# Mutating a minibinder against a Bacillota flavin reductase-like protein

The surface covered by the binder combined a short helix and the loop after it with a nearby tryptophan and a rim of charged side chains. It belonged to a flavin reductase-like domain-containing protein from Bacillota. All structures and binding outcomes below were predicted, not measured.

Target sequence: MAFKEIEIKDLNMNPFTLIGNEWLLITAGNENKFNTMTASWGSLGVFWGKNSATIYVRQSRYTKEFIDSNDTFTLSFFSEDYKKALGICGSLSGRDVNKVEKANLTPVFDEISPYFKEAKMTMICKKMYHTDIELANFDEPKFNETMYPDKDYHTIYIAEILKVLVKE

Starting binder, 74 residues: QPRPPTPAEKREQYDHLMQLYQGDFSDEGPGHSPRLSELFLRVLDEFDNGEIDLEEAEERLDEIKAERAEERRR

Each candidate was made from the current lead, initially the starting binder. Mutated residues are always the binder's, and their contact partners are the target's.

1. The first candidate was p.Tyr14Asp + p.Glu28Phe + p.Pro34Arg. Tyr14 had rested on target Lys83, Glu28 had engaged Arg61, Tyr62, Ser93 and Arg95, and Pro34 had grazed Asp96. Predicted engagement of the target waned. No reliable placement emerged, perhaps partly because phenylalanine could not replace the salt bridge to Arg95.

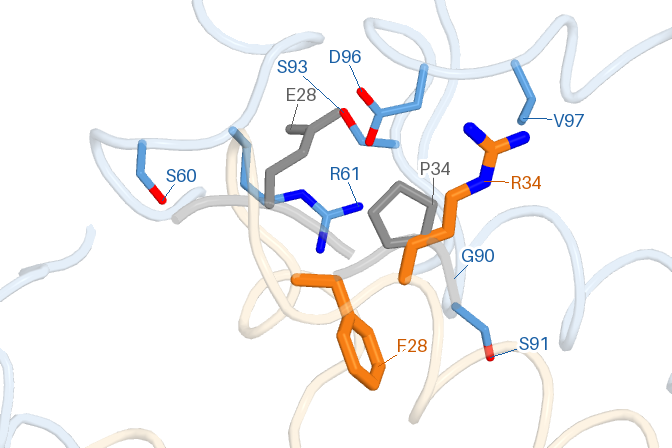
Mutations p.Glu28Phe + p.Pro34Arg near target Arg61, Ser93 and Asp96, with old side chains gray, new ones orange and target residues blue. Throughout, dashed lines are the polar contacts of just the one model drawn; the text counts only contacts that most of the models share.

2. The binder was altered by p.Gln19Arg in helix 1, where glutamine had brushed target Gly20 and Trp23. Its modelled grip tightened greatly, making this the current lead. Arg19 only skimmed Trp23. Binder Tyr14 and Met18 gained packing against target Lys84 and Lys83, respectively, while salt bridges to Lys84 and Lys102 disappeared. These contacts did not explain so large a gain.

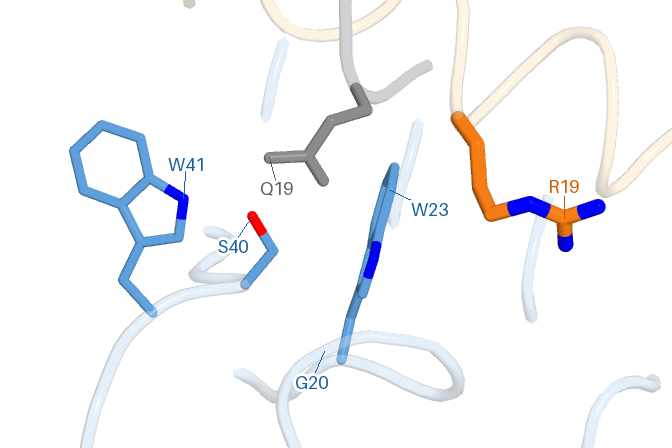
Mutation p.Gln19Arg near target Gly20 and Trp23.

3. Binding was evaluated for p.Asp15Tyr + p.Phe25Leu + p.Gly29Glu + p.Leu41Ala. Asp15 had paired with target Lys83, Phe25's backbone had bonded to Ser91, Gly29 had grazed Arg61, and Leu41 had covered Ile88, Ser91 and Leu92. The set badly hurt predicted binding. Placement became uncertain, plausibly because both a salt bridge and hydrophobic cover were removed.

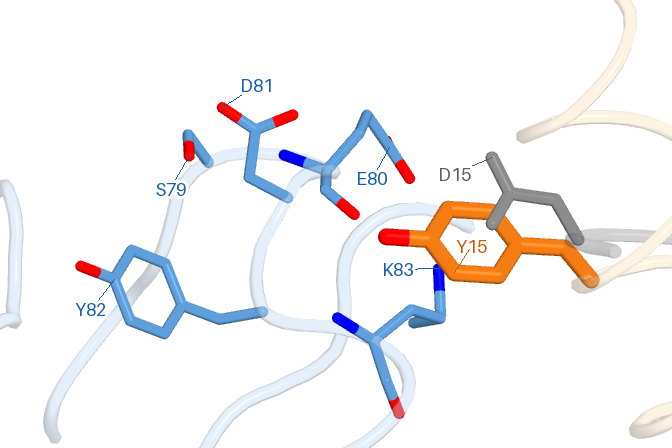
Mutation p.Asp15Tyr near target Glu80 and Lys83.

4. Before p.Arg11Ala + p.Tyr14Phe + p.Glu28Asp, Arg11 had scarcely reached target Asp81, Tyr14 had lain against Lys83 and Lys84, and Glu28 had held Arg61, Tyr62 and Ser93. This candidate was predicted to stick better than the current lead and replaced it. Ala11 made no lasting contact, Phe14 kept the packing, and Asp28 restored the Arg95 salt bridge that the previous lead lacked. The shorter acid may have fitted better, although it was not tested alone.

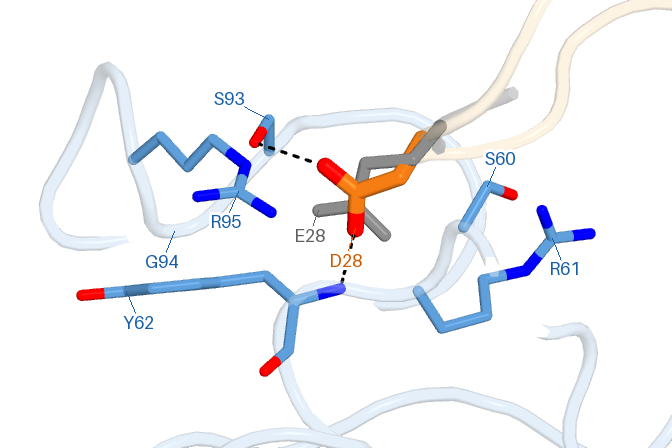
Mutation p.Glu28Asp near target Arg61, Tyr62, Ser93 and Arg95.

5. Next logged was p.Met18Tyr + p.Asp27Glu + p.Asp28Ser. Met18 had touched target Trp23, Lys83 and Gly87, Asp27 had paired with Arg61 and Lys99, and Asp28 with Arg95. Predicted affinity worsened sharply. Tyr18 met Trp23, Gly87 and Gly90, Glu27 lost Lys99, and Ser28 hydrogen-bonded only to Ser60 and Arg61. Weaker charge pairing by the binder's loop was a likely cause.

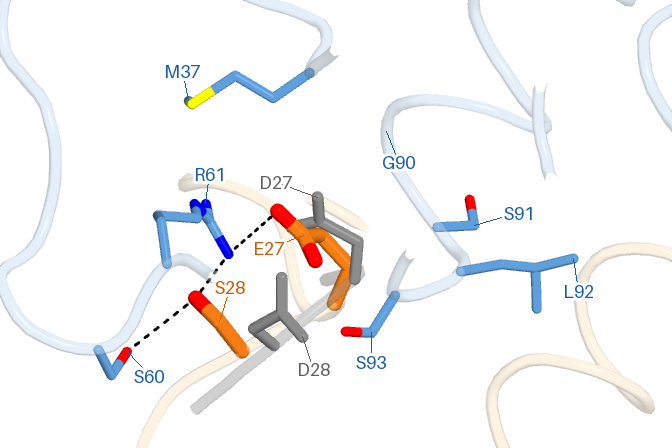
Mutations p.Asp27Glu + p.Asp28Ser near target Ser60, Arg61 and Ser93.

6. In p.Gln22Asn + p.Asp27Glu + p.Asp28Ser, the same loop acids changed along with Gln22, which had contacted target Trp23, Gly90 and Ser91. Binding was expected to fall far below the current lead's. Asn22 kept only Trp23. Glu27 preserved its salt bridges, but Ser28 again abandoned Tyr62, Ser93 and Arg95, adding to the suspicion on position 28.

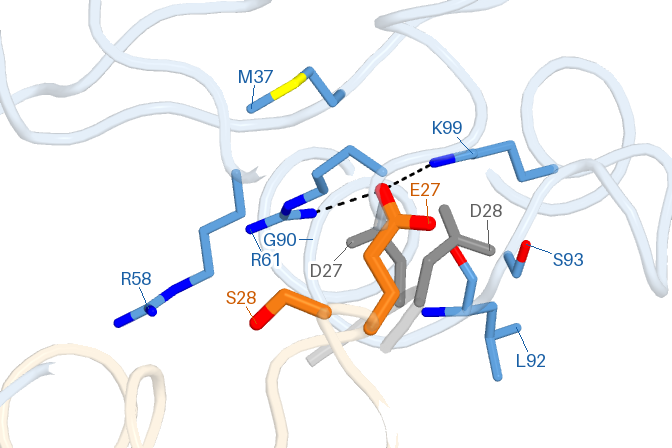
Mutations p.Asp27Glu + p.Asp28Ser near target Arg58, Arg61 and Lys99.

7. The set p.Met18Leu + p.Arg19Ser + p.Asp28Tyr replaced the methionine against target Trp23, the arginine now hydrogen-bonded to Asn21, and the acid paired with Arg95. Computed engagement waned steeply. The binder could not be placed reliably, possibly because a bulky neutral ring did not suit the acid's polar niche.

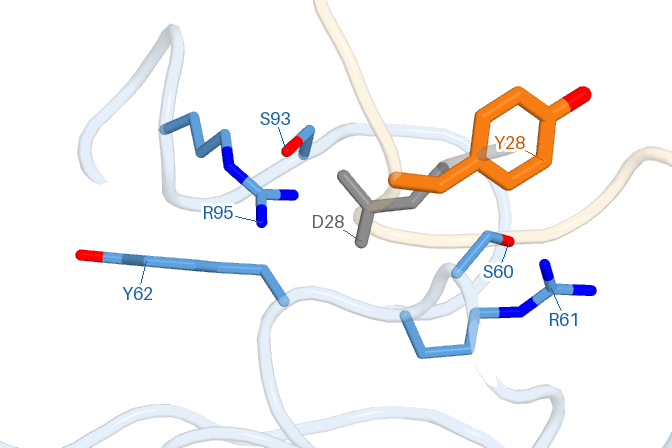
Mutation p.Asp28Tyr near target Tyr62, Ser93 and Arg95.

8. Helices 2 and 3 were altered by p.Glu38Met + p.Leu41Met + p.Arg72His. Glu38 had leaned on target Leu92, Leu41 had covered Gly87, Ile88, Ser91 and Leu92, and Arg72 had paired with Asp150. The modelled grip loosened greatly. Met38 kept Leu92, but Met41 reached only Gly87 and Ile88, and His72 traded the salt bridge for a hydrogen bond. Either loss could have contributed.

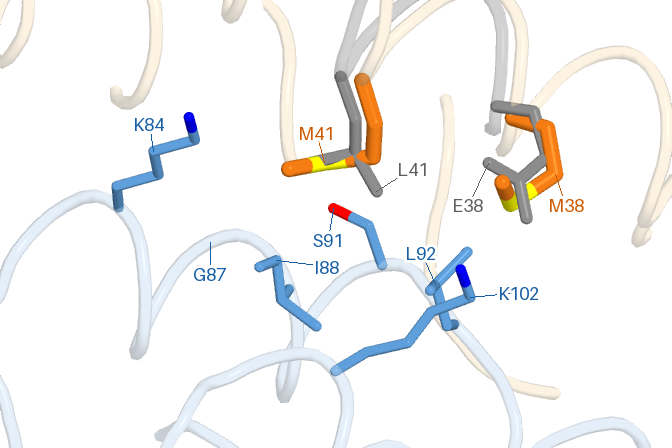
Mutations p.Glu38Met + p.Leu41Met near target Ile88, Leu92 and Lys102.

9. Evaluation of p.Arg19His + p.Asp28Tyr + p.Leu41Phe covered residues that had touched target Asn21, Arg95 and Ile88, respectively. The combination severely hurt predicted binding. No dependable pose was found, and rings at 28 and 41 may have crowded sites that had accommodated smaller side chains.

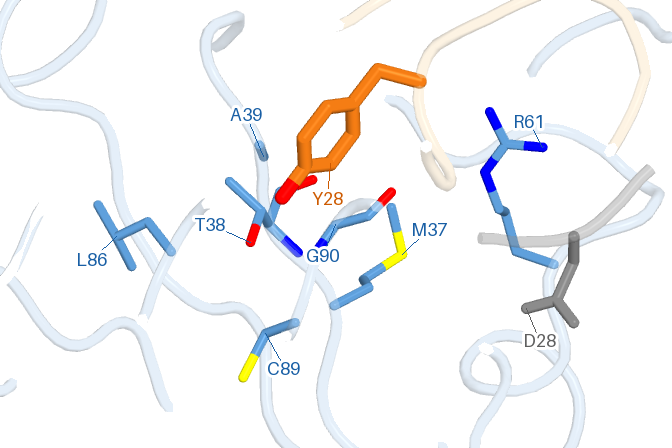
Mutation p.Asp28Tyr with target Met37, Arg61 and Gly90.

10. Before p.Asp15Ser + p.Arg19Gln + p.Asp28Ser + p.His32Tyr, the acids had paired with target Lys83 and Arg95, Arg19 had bonded to Asn21, and His32 had grazed Ser91, Ser93 and Asp96. This candidate was predicted to stick far worse than the current lead. Ser15, Gln19 and Ser28 hydrogen-bonded to Lys83, Gly20 and Ser60, respectively, and Tyr32 settled against Leu92 and Ser93. Those contacts apparently could not offset the loss of the salt bridges and of Arg19.

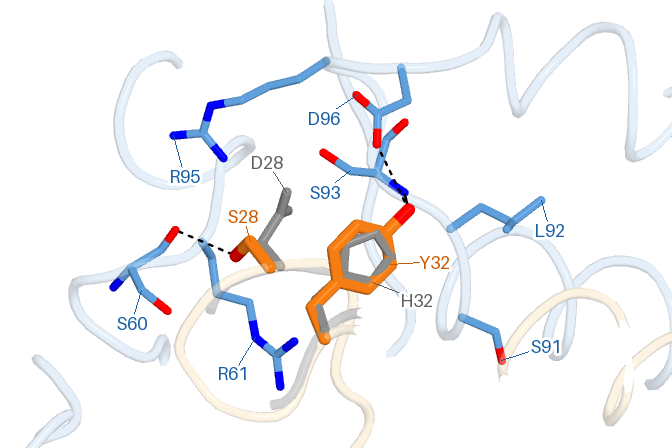
Mutations p.Asp28Ser + p.His32Tyr near target Ser60, Leu92, Ser93 and Asp96.

11. Logged alone, p.His32Tyr replaced the loop histidine lying loosely beside target Ser93. Predicted affinity was roughly maintained, and the mutation was not carried forward. Tyr32 lay against Leu92 and Ser93 and hydrogen-bonded to the Ser93 backbone, while binder Phe25 lost its backbone bond to target Ser91. Gain and loss may have cancelled.

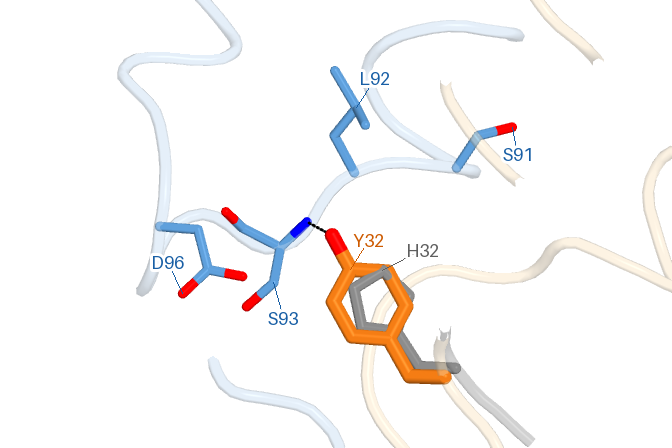
Mutation p.His32Tyr near target Leu92, Ser93 and Asp96.

12. The set p.Asp27Ser + p.Pro30Thr + p.Phe40Tyr changed the acid bridging target Arg61 and Lys99, the proline against Asp150 and Asp152, and the ring on Ser91. Binding was expected to decrease relative to the current lead. Ser27 hydrogen-bonded to Arg61, Gly90 and Leu92, Thr30 kept only Asp150, and Tyr40 stayed on Ser91. Neutral hydrogen bonds were probably an incomplete substitute for charge at 27.

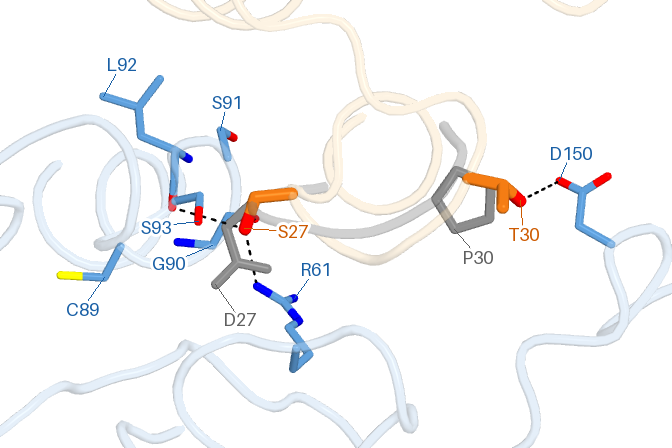
Mutations p.Asp27Ser + p.Pro30Thr near target Arg61, Gly90 and Asp150.

13. Before p.Phe14Leu + p.Asp28Tyr + p.Glu38Arg + p.Phe40Leu, those positions had contacted target Lys83, Arg95, Leu92 and Ser91, respectively. Predicted engagement waned drastically. As in every candidate with a ring at 28, placement was uncertain, which suggested that this site accepted aromatics poorly.

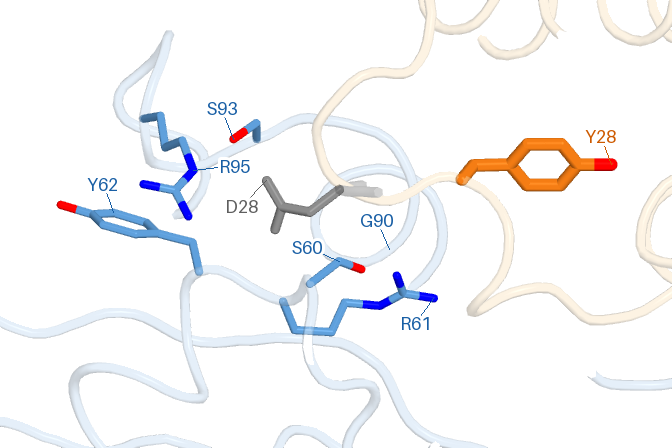
Mutation p.Asp28Tyr near target Arg61, Tyr62 and Arg95.

14. The binder was altered by p.Asp27Trp + p.Gly29Ala + p.Pro30Asp + p.Phe40Asp. Asp27 had bridged target Arg61 and Lys99, Gly29 had brushed Ser60, Pro30 had met Asp150 and Asp152, and Phe40 had covered Ser91. The computed grip loosened greatly, leaving no trustworthy pose. Removing an acid from basic neighbours while adding one beside target acids was probably unfavourable.

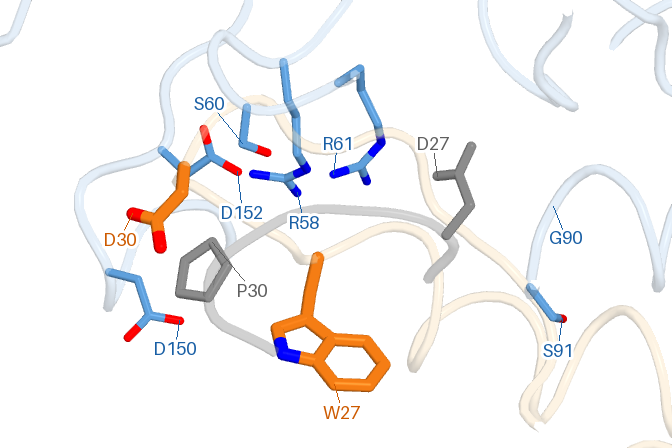
Mutations p.Asp27Trp + p.Pro30Asp near target Arg61, Asp150 and Asp152.

15. Binding was evaluated for p.Met18Phe + p.Gln22Asn + p.Glu51Arg + p.Leu54Phe. Met18 and Gln22 had both touched target Trp23, with Gln22 also bonding to Gly90 and Ser91; the others had no persistent contacts. Predicted binding suffered heavily. Phe18 met Trp23, Gly87 and Gly90, Asn22 retained only Ser91, and Arg51 and Phe54 stayed off the interface. The contacts gave no clear reason for so large a drop.

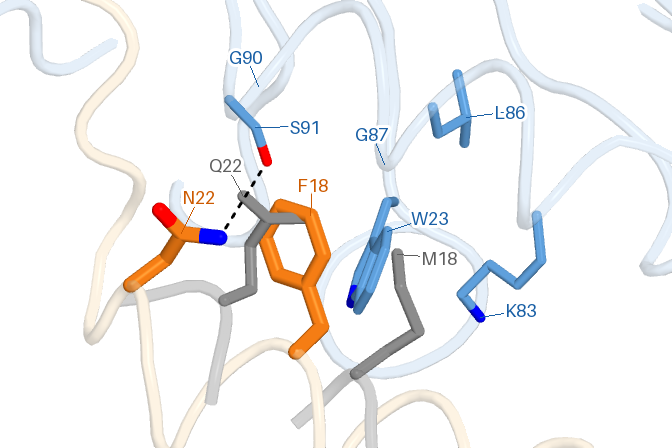
Mutations p.Met18Phe + p.Gln22Asn near target Trp23, Gly87 and Ser91.

16. Before p.Phe14Trp + p.Met18Tyr + p.Asp27Glu + p.His32Tyr, Phe14 had rested on target Lys83 and Lys84, and Met18 on Trp23, Lys83 and Gly87. Asp27 had bridged Arg61 and Lys99, and His32 had skimmed Ser93. This candidate was predicted to stick better and became the current lead. Trp14 additionally reached Trp23, and Tyr18 hydrogen-bonded to Ser91 and the Gly87 backbone. Glu27 kept the Lys99 salt bridge, and Tyr32 covered Leu92 and Ser93. The larger aromatics plausibly filled the surface better, though none could be credited alone. Tyr18 and Glu27 had also appeared in candidate 5, pointing again to Ser28 as the likely liability there.

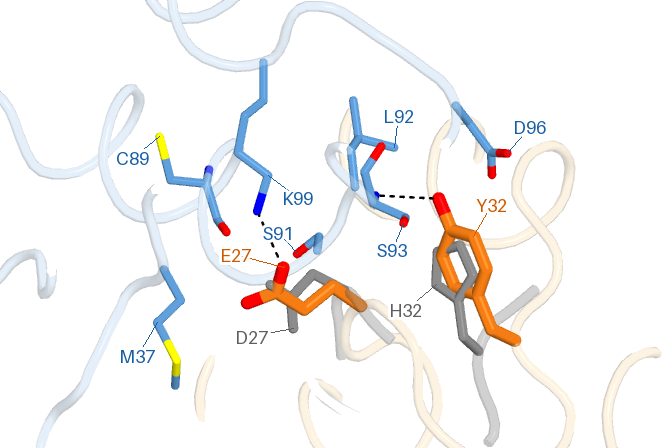
Mutations p.Asp27Glu + p.His32Tyr near target Leu92, Ser93 and Lys99.

17. Next logged was p.Glu27Asp + p.Glu38Lys + p.Leu41Asp. Glu27 had paired with target Lys99, Glu38 had grazed Leu92 and Lys102, and Leu41 had covered Ile88, Ser91 and Leu92. Predicted affinity worsened sharply, and the pose was unresolved. Because Asp27 had served in earlier leads, likelier causes were an acid facing the hydrophobic patch or a lysine near target Lys102.

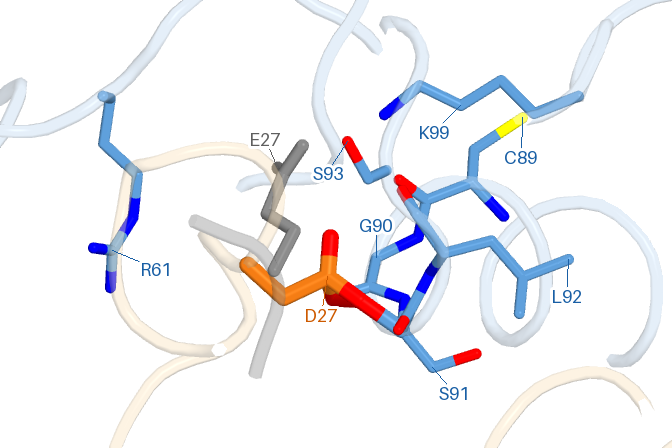
Mutation p.Glu27Asp near target Arg61, Gly90 and Lys99.

Candidate 16 was the best overall, with a confidently modelled interface and far better predicted binding than the start. It carried p.Arg11Ala + p.Tyr14Trp + p.Met18Tyr + p.Gln19Arg + p.Asp27Glu + p.Glu28Asp + p.His32Tyr.

Final binder: QPRPPTPAEKAEQWDHLYRLYQGDFSEDGPGYSPRLSELFLRVLDEFDNGEIDLEEAEERLDEIKAERAEERRR

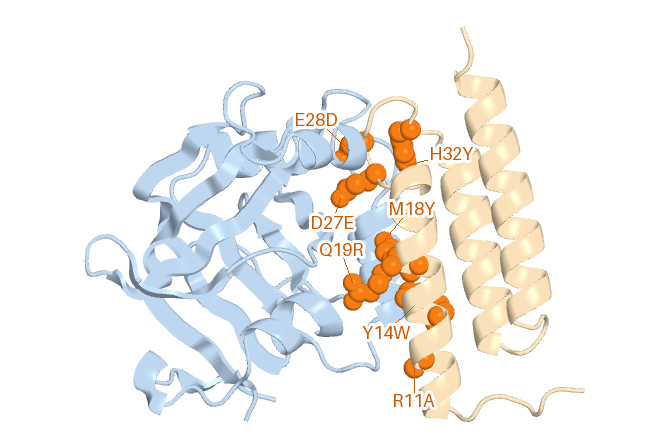
The whole final complex, with the target pale blue, the binder pale orange and side chains that differ from the start as orange spheres.

The predictions favoured an acidic binder loop, with Asp or Glu at 27 facing target Arg61 and Lys99, and Asp at 28 facing Tyr62, Ser93 and Arg95. In helix 1, they favoured Trp14 and Tyr18 around target Trp23, with Asp15 retained against Lys83. Arg19 was the only gain isolated by a single mutation, while Tyr32 alone was about neutral. Every lead kept binder Leu41 over target Ile88 and Leu92, and binder Pro30 and Arg72 beside target Asp150. The predictions disfavoured neutral residues at 27 or 28, especially aromatics, as well as replacing Leu41 or shortening Gln22, although these changes were only tested alongside others.